The target was a beta-lactamase from Campylobacterota.

Target sequence: METTMENANKAFNEERYDVSFAMFNALAKEGYTDAIYLVGRHYKEGYGVEADHEKAISIWKRASKRGSLDAQYALLEITQTTTQCCKG

Starting binder: SRELRSIKQNLMELIRMRKEGAADSAAGREAIRRLIKEIARKLERQLRAKGLDTDENMATVERIFELADRQTLDGFKEASFKMLNLFMEVN

Here is the predicted structure of the unmutated complex.
């Protein structure tokens, strides 16, 4: 199966997350900004890999710098807003 | 803080407006400009309140205002990125 955004998305929609994770990683190395964002999603949700929010944030910062609106939104959603009750 | 939550909500609204193509019209670009300036003013207050009003951060705030006034897609993109970075710093 050729590694393309179309085939990676198909694997993801079929919930074959080990396949989609491998394909999106390869596409991210080629510079596809959407793929960088989606690798971050795999880490955030634990799709095909152990969930790792810090790694997801690091990856999304890369996609955000490249102009990914989805990554910027994801960074805002995952970032806790400081409150007195939630301060560690 | 309530202002940090408000900034977060404003940033999310800005992203939604840009994804929906608001910048394609003069009215939309003006709405985006106003929203960016509102966010920048709140970020400036947060920077000062937290003692993060360094020369570099204040220059970034000034740049955000300038970028918003340009009303261009690239200006909005750069302003939005800079505001996200400042938000992550004050949050």
């Amino acid at each position: 199966m050729e590694t393309t955004m179309e085939n990676a998305n198909k694997a993801f929609n079929e919930e074959r997350y080990d396949v989609s994770f491998a394909m999106f990683n390869a596409l991210a190395k080629e510079g596809y900004t959407d793929a960088i964002y989606l690798v971050g999603r795999h880490y955030k949700e634990g799709y095909g890999v152990e969930a790792d929010h810090e790694k997801a944030i690091s990856i999304w910062k890369r996609a955000s710098k490249r102009g990914s609106l989805d990554a910027q939104y994801a960074l805002l959603e995952i970032t806790q807003t400081t409150t007195q009750c939630c301060k560690g | 803080s309530r202002e940090l939550r408000s900034i977060k909500q404003n940033l999310m609204e800005l992203i939604r407006m840009r994804k929906e193509g608001a910048a394609d019209s003069a009215a939309g670009r003006e709405a985006i400009r106003r929203l960016i300036k509102e966010i920048a003013r709140k970020l400036e207050r947060q920077l000062r309140a937290k003692g993060l009003d360094t020369d570099e951060n204040m220059a970034t705030v000034e740049r955000i205002f300038e970028l918003a006034d340009r009303q261009t897609l690239d200006g909005f993109k750069e302003a939005s990125f800079k505001m996200l970075n400042l938000f992550m710093e004050v949050n």

All structures and binding effects described here were predicted by computer rather than measured.

The first trial made two edits to the binder, K19→E and N91→D. K19 had rested on target L69 and formed a salt bridge with D70, while terminal N91 lay against target T81 and hydrogen bonded to the backbone of Q80 and T82. Computed against the starting design, the pair was strongly negative for binding. No reliable bound arrangement emerged. Putting an acid opposite target D70 could have caused repulsion, but either edit may have been responsible.

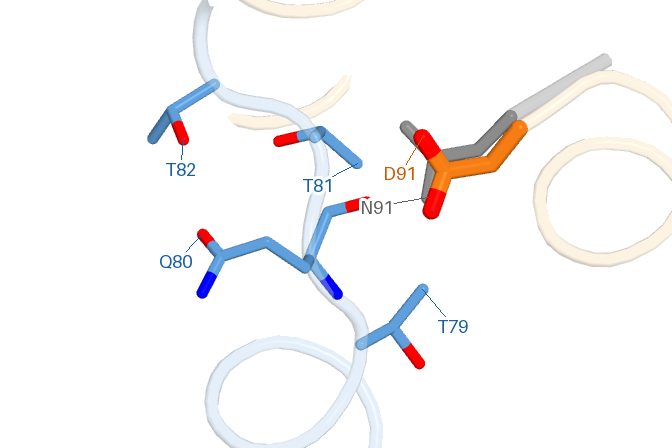
N91→D near target T79, Q80, T81 and T82, with the old side chain gray, the new one orange and target residues blue. Here and below, any dashes link polar atoms that lie close in one sampled model; some don't hold up in repeat predictions, and the text doesn't count them.

Next came S1→E at the binder's other end, where serine shared a backbone-to-backbone hydrogen bond with target T82. Under this edit, predicted affinity went down. Glutamate made no lasting contact, so it may have unsettled the terminus.

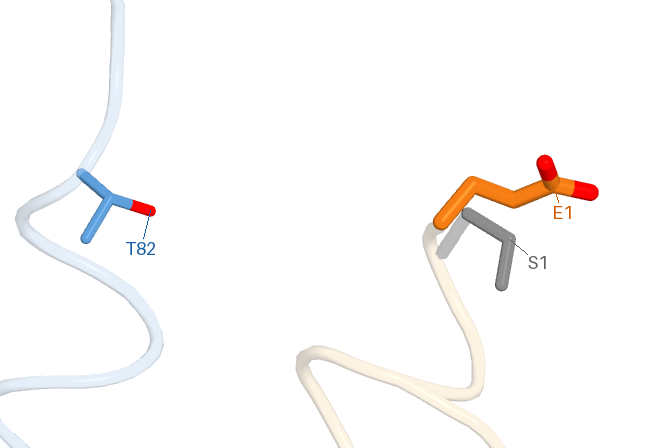
S1→E beside target T82.

S1→A tested a smaller replacement at the same contact with target T82. It left the modelled hold looser than in the starting design. Alanine touched target T83, but the hydrogen bond was again missing. Serine perhaps favored the local shape that allowed this backbone bond.

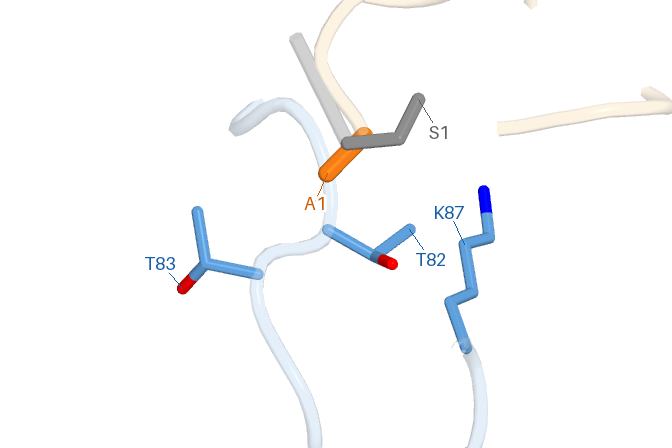
S1→A with target T82, T83 and K87.

F81→D replaced a ring in the binder's fourth helix that leaned on target S64 and K65. When it was introduced, predicted binding improved, and this became the running best. Aspartate hydrogen bonded to S64 and the backbone of K65 while still lying against that lysine. A small acid probably suited this polar, lysine-bearing patch better than a greasy ring. Elsewhere, binder R18 gained a hydrogen bond to target Q72.

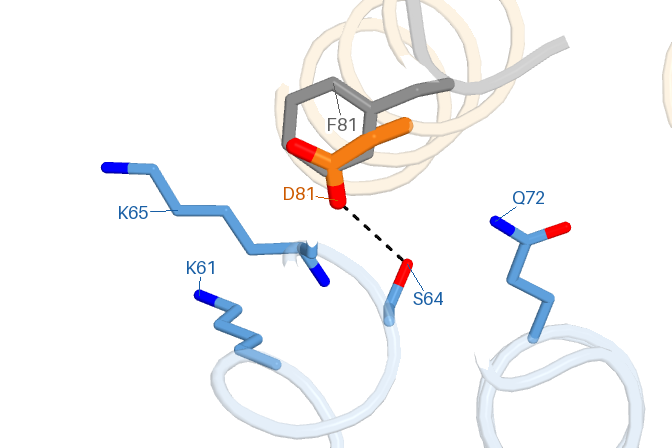
F81→D among target K61, S64, K65 and Q72.

F87→M, also in the fourth helix, exchanged a ring that covered target L76, T79 and T81. The change seemed to hurt predicted binding badly. Methionine found no stable contact, suggesting that a flexible hydrophobic chain could not stand in for a broad, rigid face.

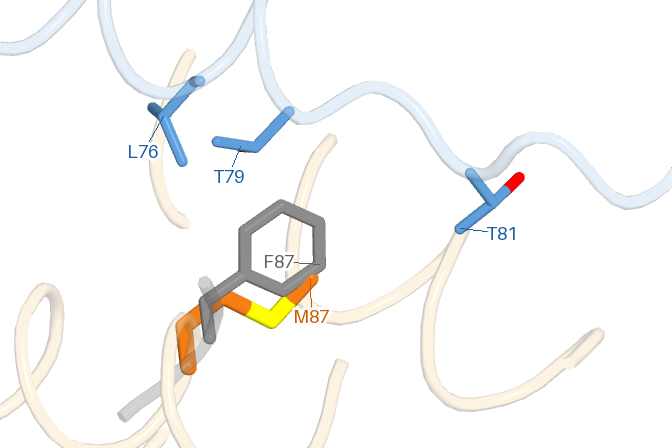
F87→M with target L76, T79 and T81.

I15→V and S80→R were tried together. I15, in the binder's first helix, sat against target L69, Q72 and Y73, whereas S80 only grazed Q72. Computed against the running best, the pair was strongly negative for binding. The shorter valine lost Q72. Arginine hydrogen bonded to it, but binder R18 lost its own bond there, and binder D81 traded target S64 for Q72. Thinner packing or a disturbed polar network could each have contributed.

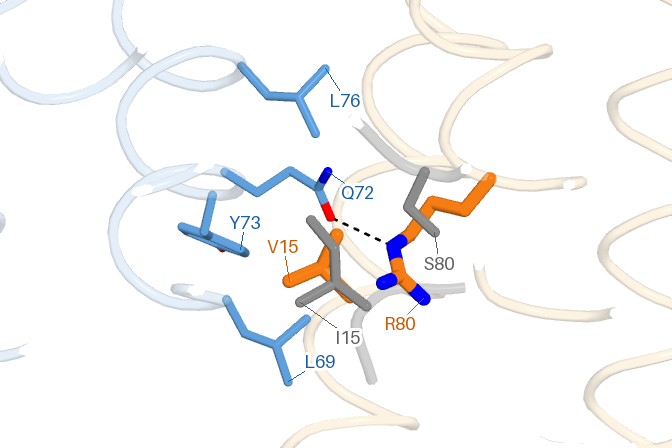
I15→V and S80→R around target L69, Q72, Y73 and L76.

The next trial combined K19→L with D81→H. In the running best, K19 touched only target L69, and D81 bonded to target S64 and the K65 backbone. Under these edits, expected affinity fell. Both replacements kept those contacts, although binder R18 lost its bond to target Q72. The contacts explained little here, and the loss of either charge may have mattered.

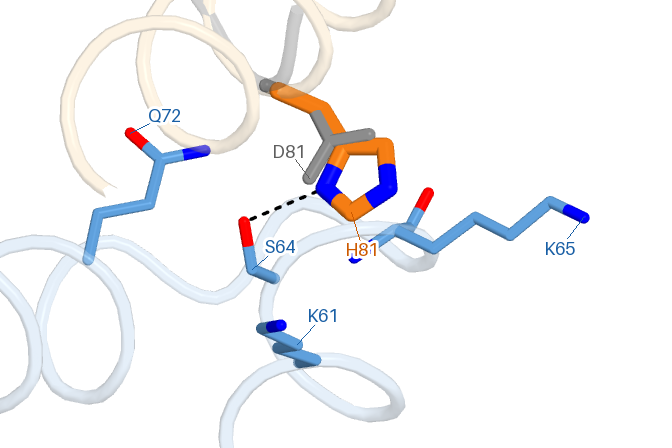
D81→H with target K61, S64, K65 and Q72.

K8→M changed a first-helix lysine that lay along target L76 and hydrogen bonded to the backbone of L76 and T79. It left the predicted grip looser. Methionine touched target T79 and Q80 but made neither bond, probably because it lacked the amino group that lysine offered to backbone carbonyls.

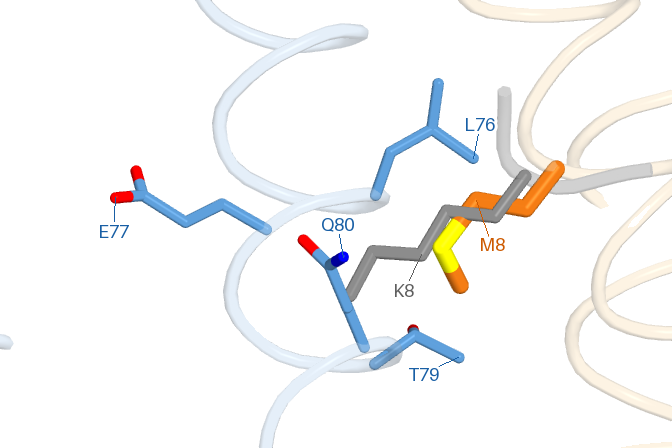
K8→M near target L76, E77, T79 and Q80.

F87→N returned to the ring over target L76, T79 and T81. With it in the running best, modelled binding weakened. Asparagine only brushed L76 and T79, and binder K8 lost its bond to T79. Both replacements for F87 thus pointed to a need for the ring, though the contacts did not explain why methionine had fared worse.

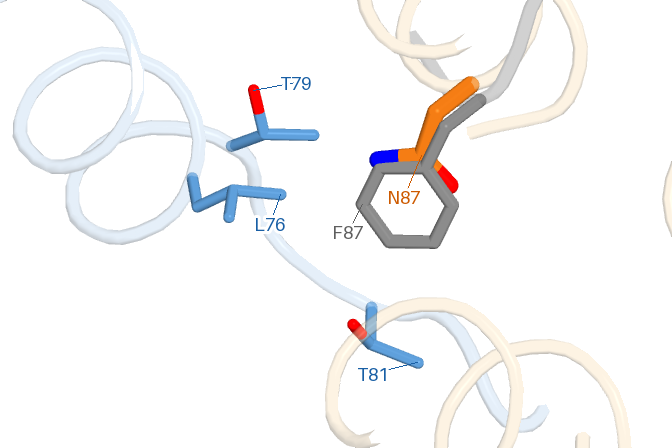
F87→N with target L76, T79 and T81.

K19→D was paired with L84→F. K19 rested on target L69, and L84, in the fourth helix, nestled against target Q72, L75 and L76. The change seemed to hurt computed binding. Aspartate scarcely reached L69. Phenylalanine kept leucine's partners, but the bonds from binder R18 to target Q72 and binder D81 to target S64 disappeared, while others formed. Either the extra bulk or an acid near target D70 might have been the cost.

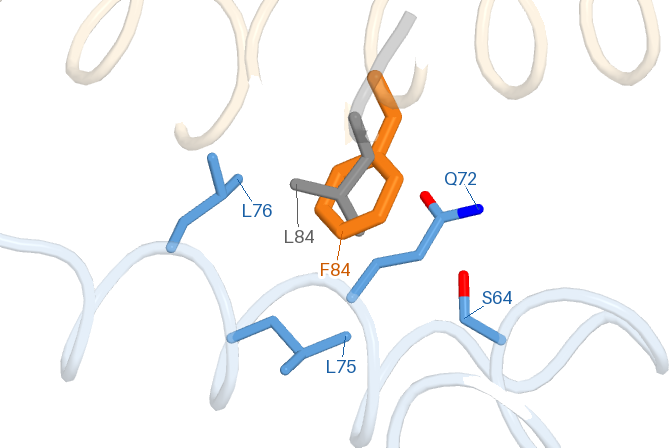
L84→F among target S64, Q72, L75 and L76.

S1→Q and K77→L followed. By then S1 only skimmed target T83 and G88, while binder K77 lay against target G67. The computed result against the running best was negative for binding. Glutamine had no persistent partner and leucine kept G67, but binder R18 and D81 lost their respective bonds to target Q72 and the K65 backbone. Those indirect losses may have mattered, though neither edit could be singled out.

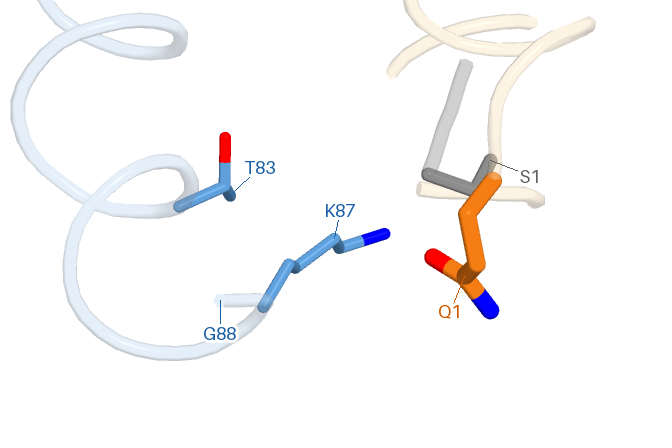
S1→Q near target T83, K87 and G88.

R5→E reversed a first-helix charge that was hardly in contact with target T81. Under this edit, predicted affinity held steady, and it was not kept. Glutamate did hydrogen bond to T81, but an exposed bond at the rim probably gained little over bonding to water.

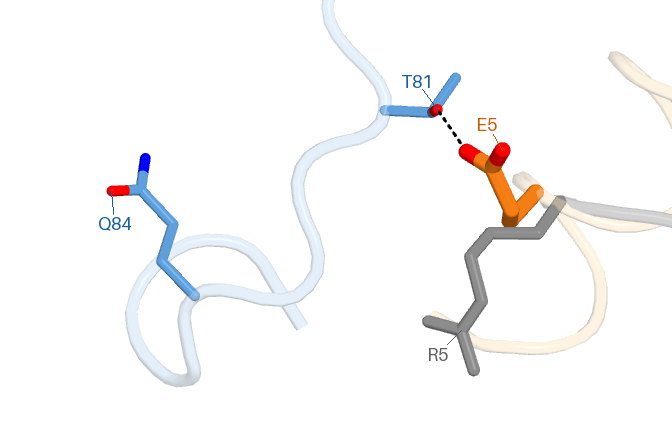
R5→E with target T81 and Q84.

S1→T and K19→V altered the binder's light touch on target T83 and G88 and its packing on target L69. They left the expected hold looser than in the running best. Threonine grazed target T81 and T83, and valine barely reached L69. Valine's short reach and modest helix preference were plausible costs, but the terminal edit could also have contributed.

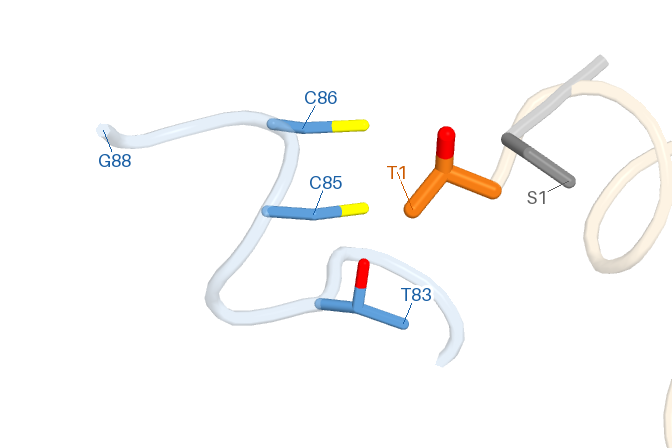
S1→T near target T83, C85, C86 and G88.

R18→L and M88→W changed both contacting helices. R18 lay on target L69 and bonded to Q72, while M88 touched target K61 and L75. When the pair was introduced, predicted binding improved, giving a new running best. Leucine stayed on L69, and tryptophan spanned target I57 and K61. Binder S80 and the backbone of binder K77 now bonded to target Q72, and K77 also reached L69. Better hydrophobic cover at either site, or the rearranged bonds, could have explained the gain.

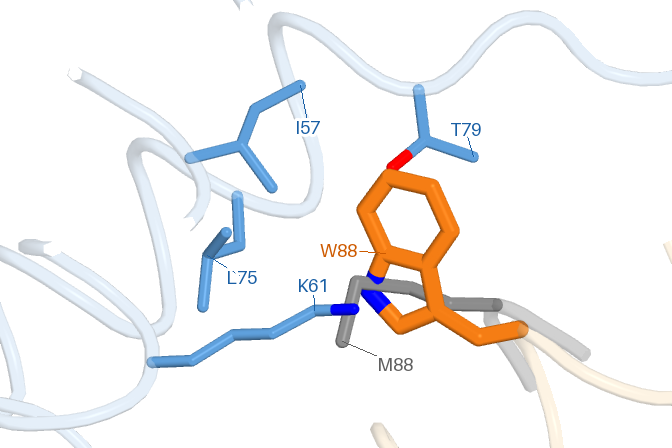
M88→W with target I57, K61, L75 and T79.

S1→T was then combined with I15→F. S1 had only fleeting contact around target T82, whereas I15 now touched target L69, Q72, Y73 and L76. The change seemed to hurt modelled binding severely. Threonine had no regular partner, phenylalanine lost L69, and binder K8, K77 and N91 each lost a hydrogen bond. A ring too large for the central site may have shifted the binder, although its effect was not isolated.

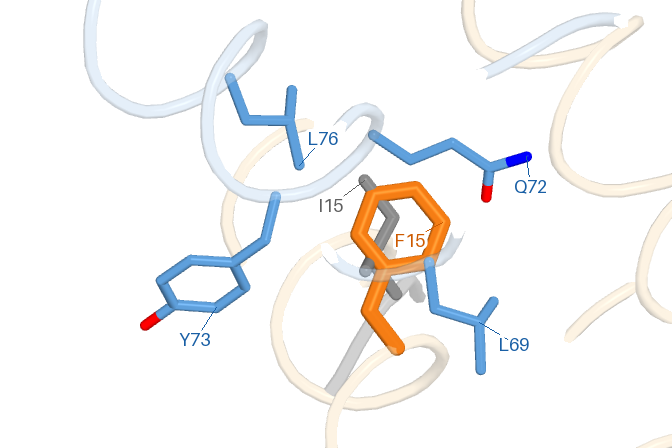
I15→F among target L69, Q72, Y73 and L76.

I15→M revisited that four-residue site alongside K50→F, at a second-helix position with no consistent target contact. Computed against the running best, the pair was negative for binding. Phenylalanine reached target K87, but methionine lost L69 and binder K8 lost its bond to the target L76 backbone. Isoleucine's shape may have fitted best, though every replacement for it had come with a second edit.

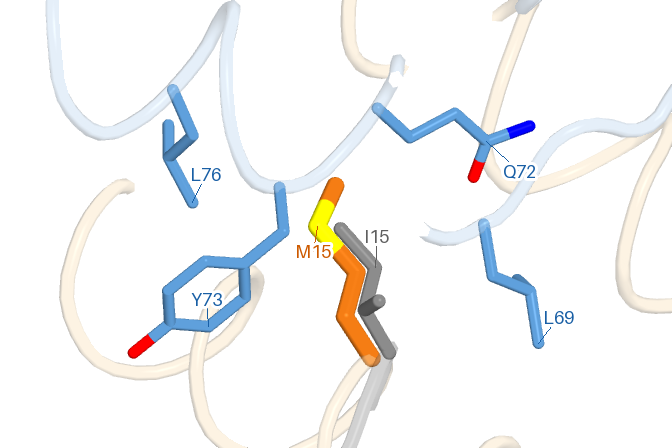
I15→M with target L69, Q72, Y73 and L76.

Q9→E altered a first-helix residue that had no regular target partner. Under it, expected affinity stayed about level, and the running best was retained. Glutamate found no partner either, so the added charge presumably faced solvent.

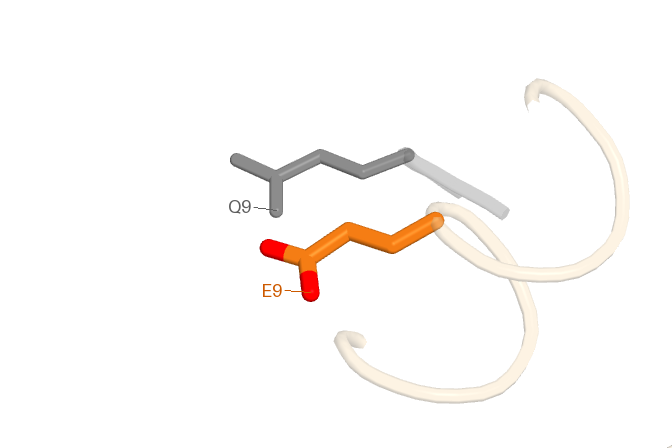
Q9→E, with no target residue close enough to be drawn.

M12→R came with W88→M, which restored the original methionine. M12, in the first helix, lay against target Y73, L76 and E77, and W88 against target I57 and K61. The pair left the predicted hold tighter and became the running best. Arginine kept L76 and formed a salt bridge with E77, while methionine touched target K61 and T79. Arginine plausibly suited a spot offering both a hydrophobic surface and an acid, but its contribution was not tested alone. Binder I15 lost target L69 here too, so that contact was apparently dispensable.

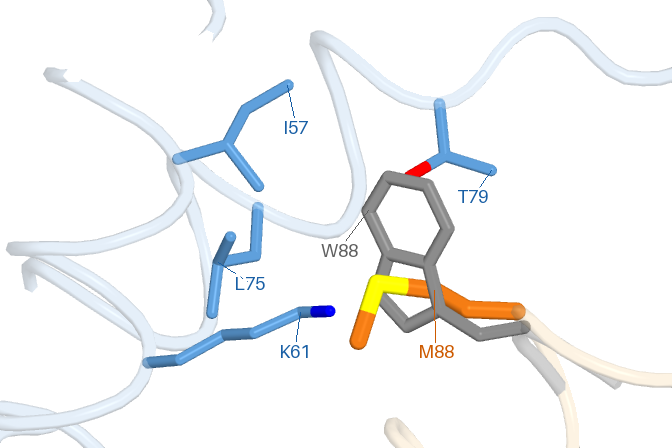
W88→M with target I57, K61, L75 and T79.

L4→I changed a first-helix residue that just brushed target T81. When it was introduced, computed binding was essentially unchanged, and it was not carried forward. Isoleucine made the same faint contact, so branching probably mattered little at this edge.

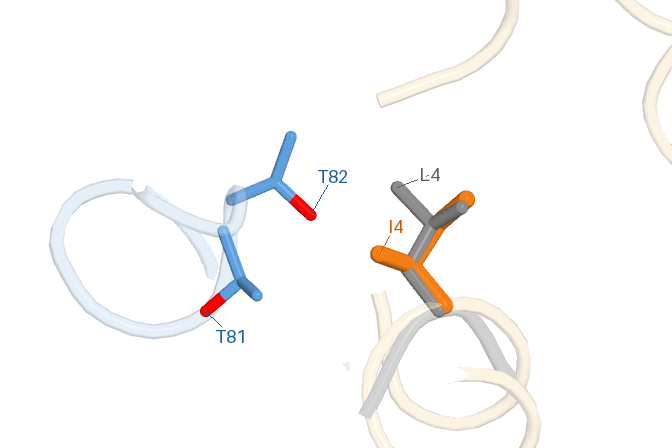
L4→I near target T81 and T82.

The best design overall carried M12→R, R18→L and F81→D. It was predicted to bind far better than the starting design, with a confidently modelled interface.

Final binder: SRELRSIKQNLRELIRMLKEGAADSAAGREAIRRLIKEIARKLERQLRAKGLDTDENMATVERIFELADRQTLDGFKEASDKMLNLFMEVN

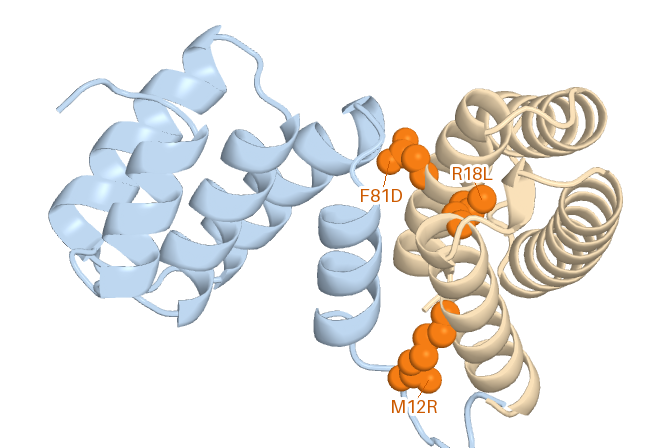
The final complex, with the target pale blue, the binder pale orange and side chains that differ from the start as orange spheres.

For this target, the predictions favored a hydrophobic center built from the binder's first and fourth helices. Binder L11, L84 and F87 covered target L76, I15 fitted against target Q72 and Y73, and L18 rested on target L69. The clearest requirement was the ring at binder position 87. Isoleucine at 15 and leucine at 84 were also worth keeping, on the weaker evidence of paired edits, while position 88 accommodated methionine or tryptophan near target K61.

Around that center, the predictions favored matched polar groups: binder K8 reaching the backbone of target T79, and a small acid at binder 81 facing target S64 and K65, the only gain traced to a single edit. The final model also paired binder R12 and K19 with target E77 and D70, bonded binder K77 and S80 to target Q72, and placed the terminal S1 and N91 against the target's loop. The changes to avoid were replacing S1, K8 or F87 and, less certainly, giving up lysine at 19 or resizing I15. The edits tried at binder positions 4, 5 and 9 made little predicted difference.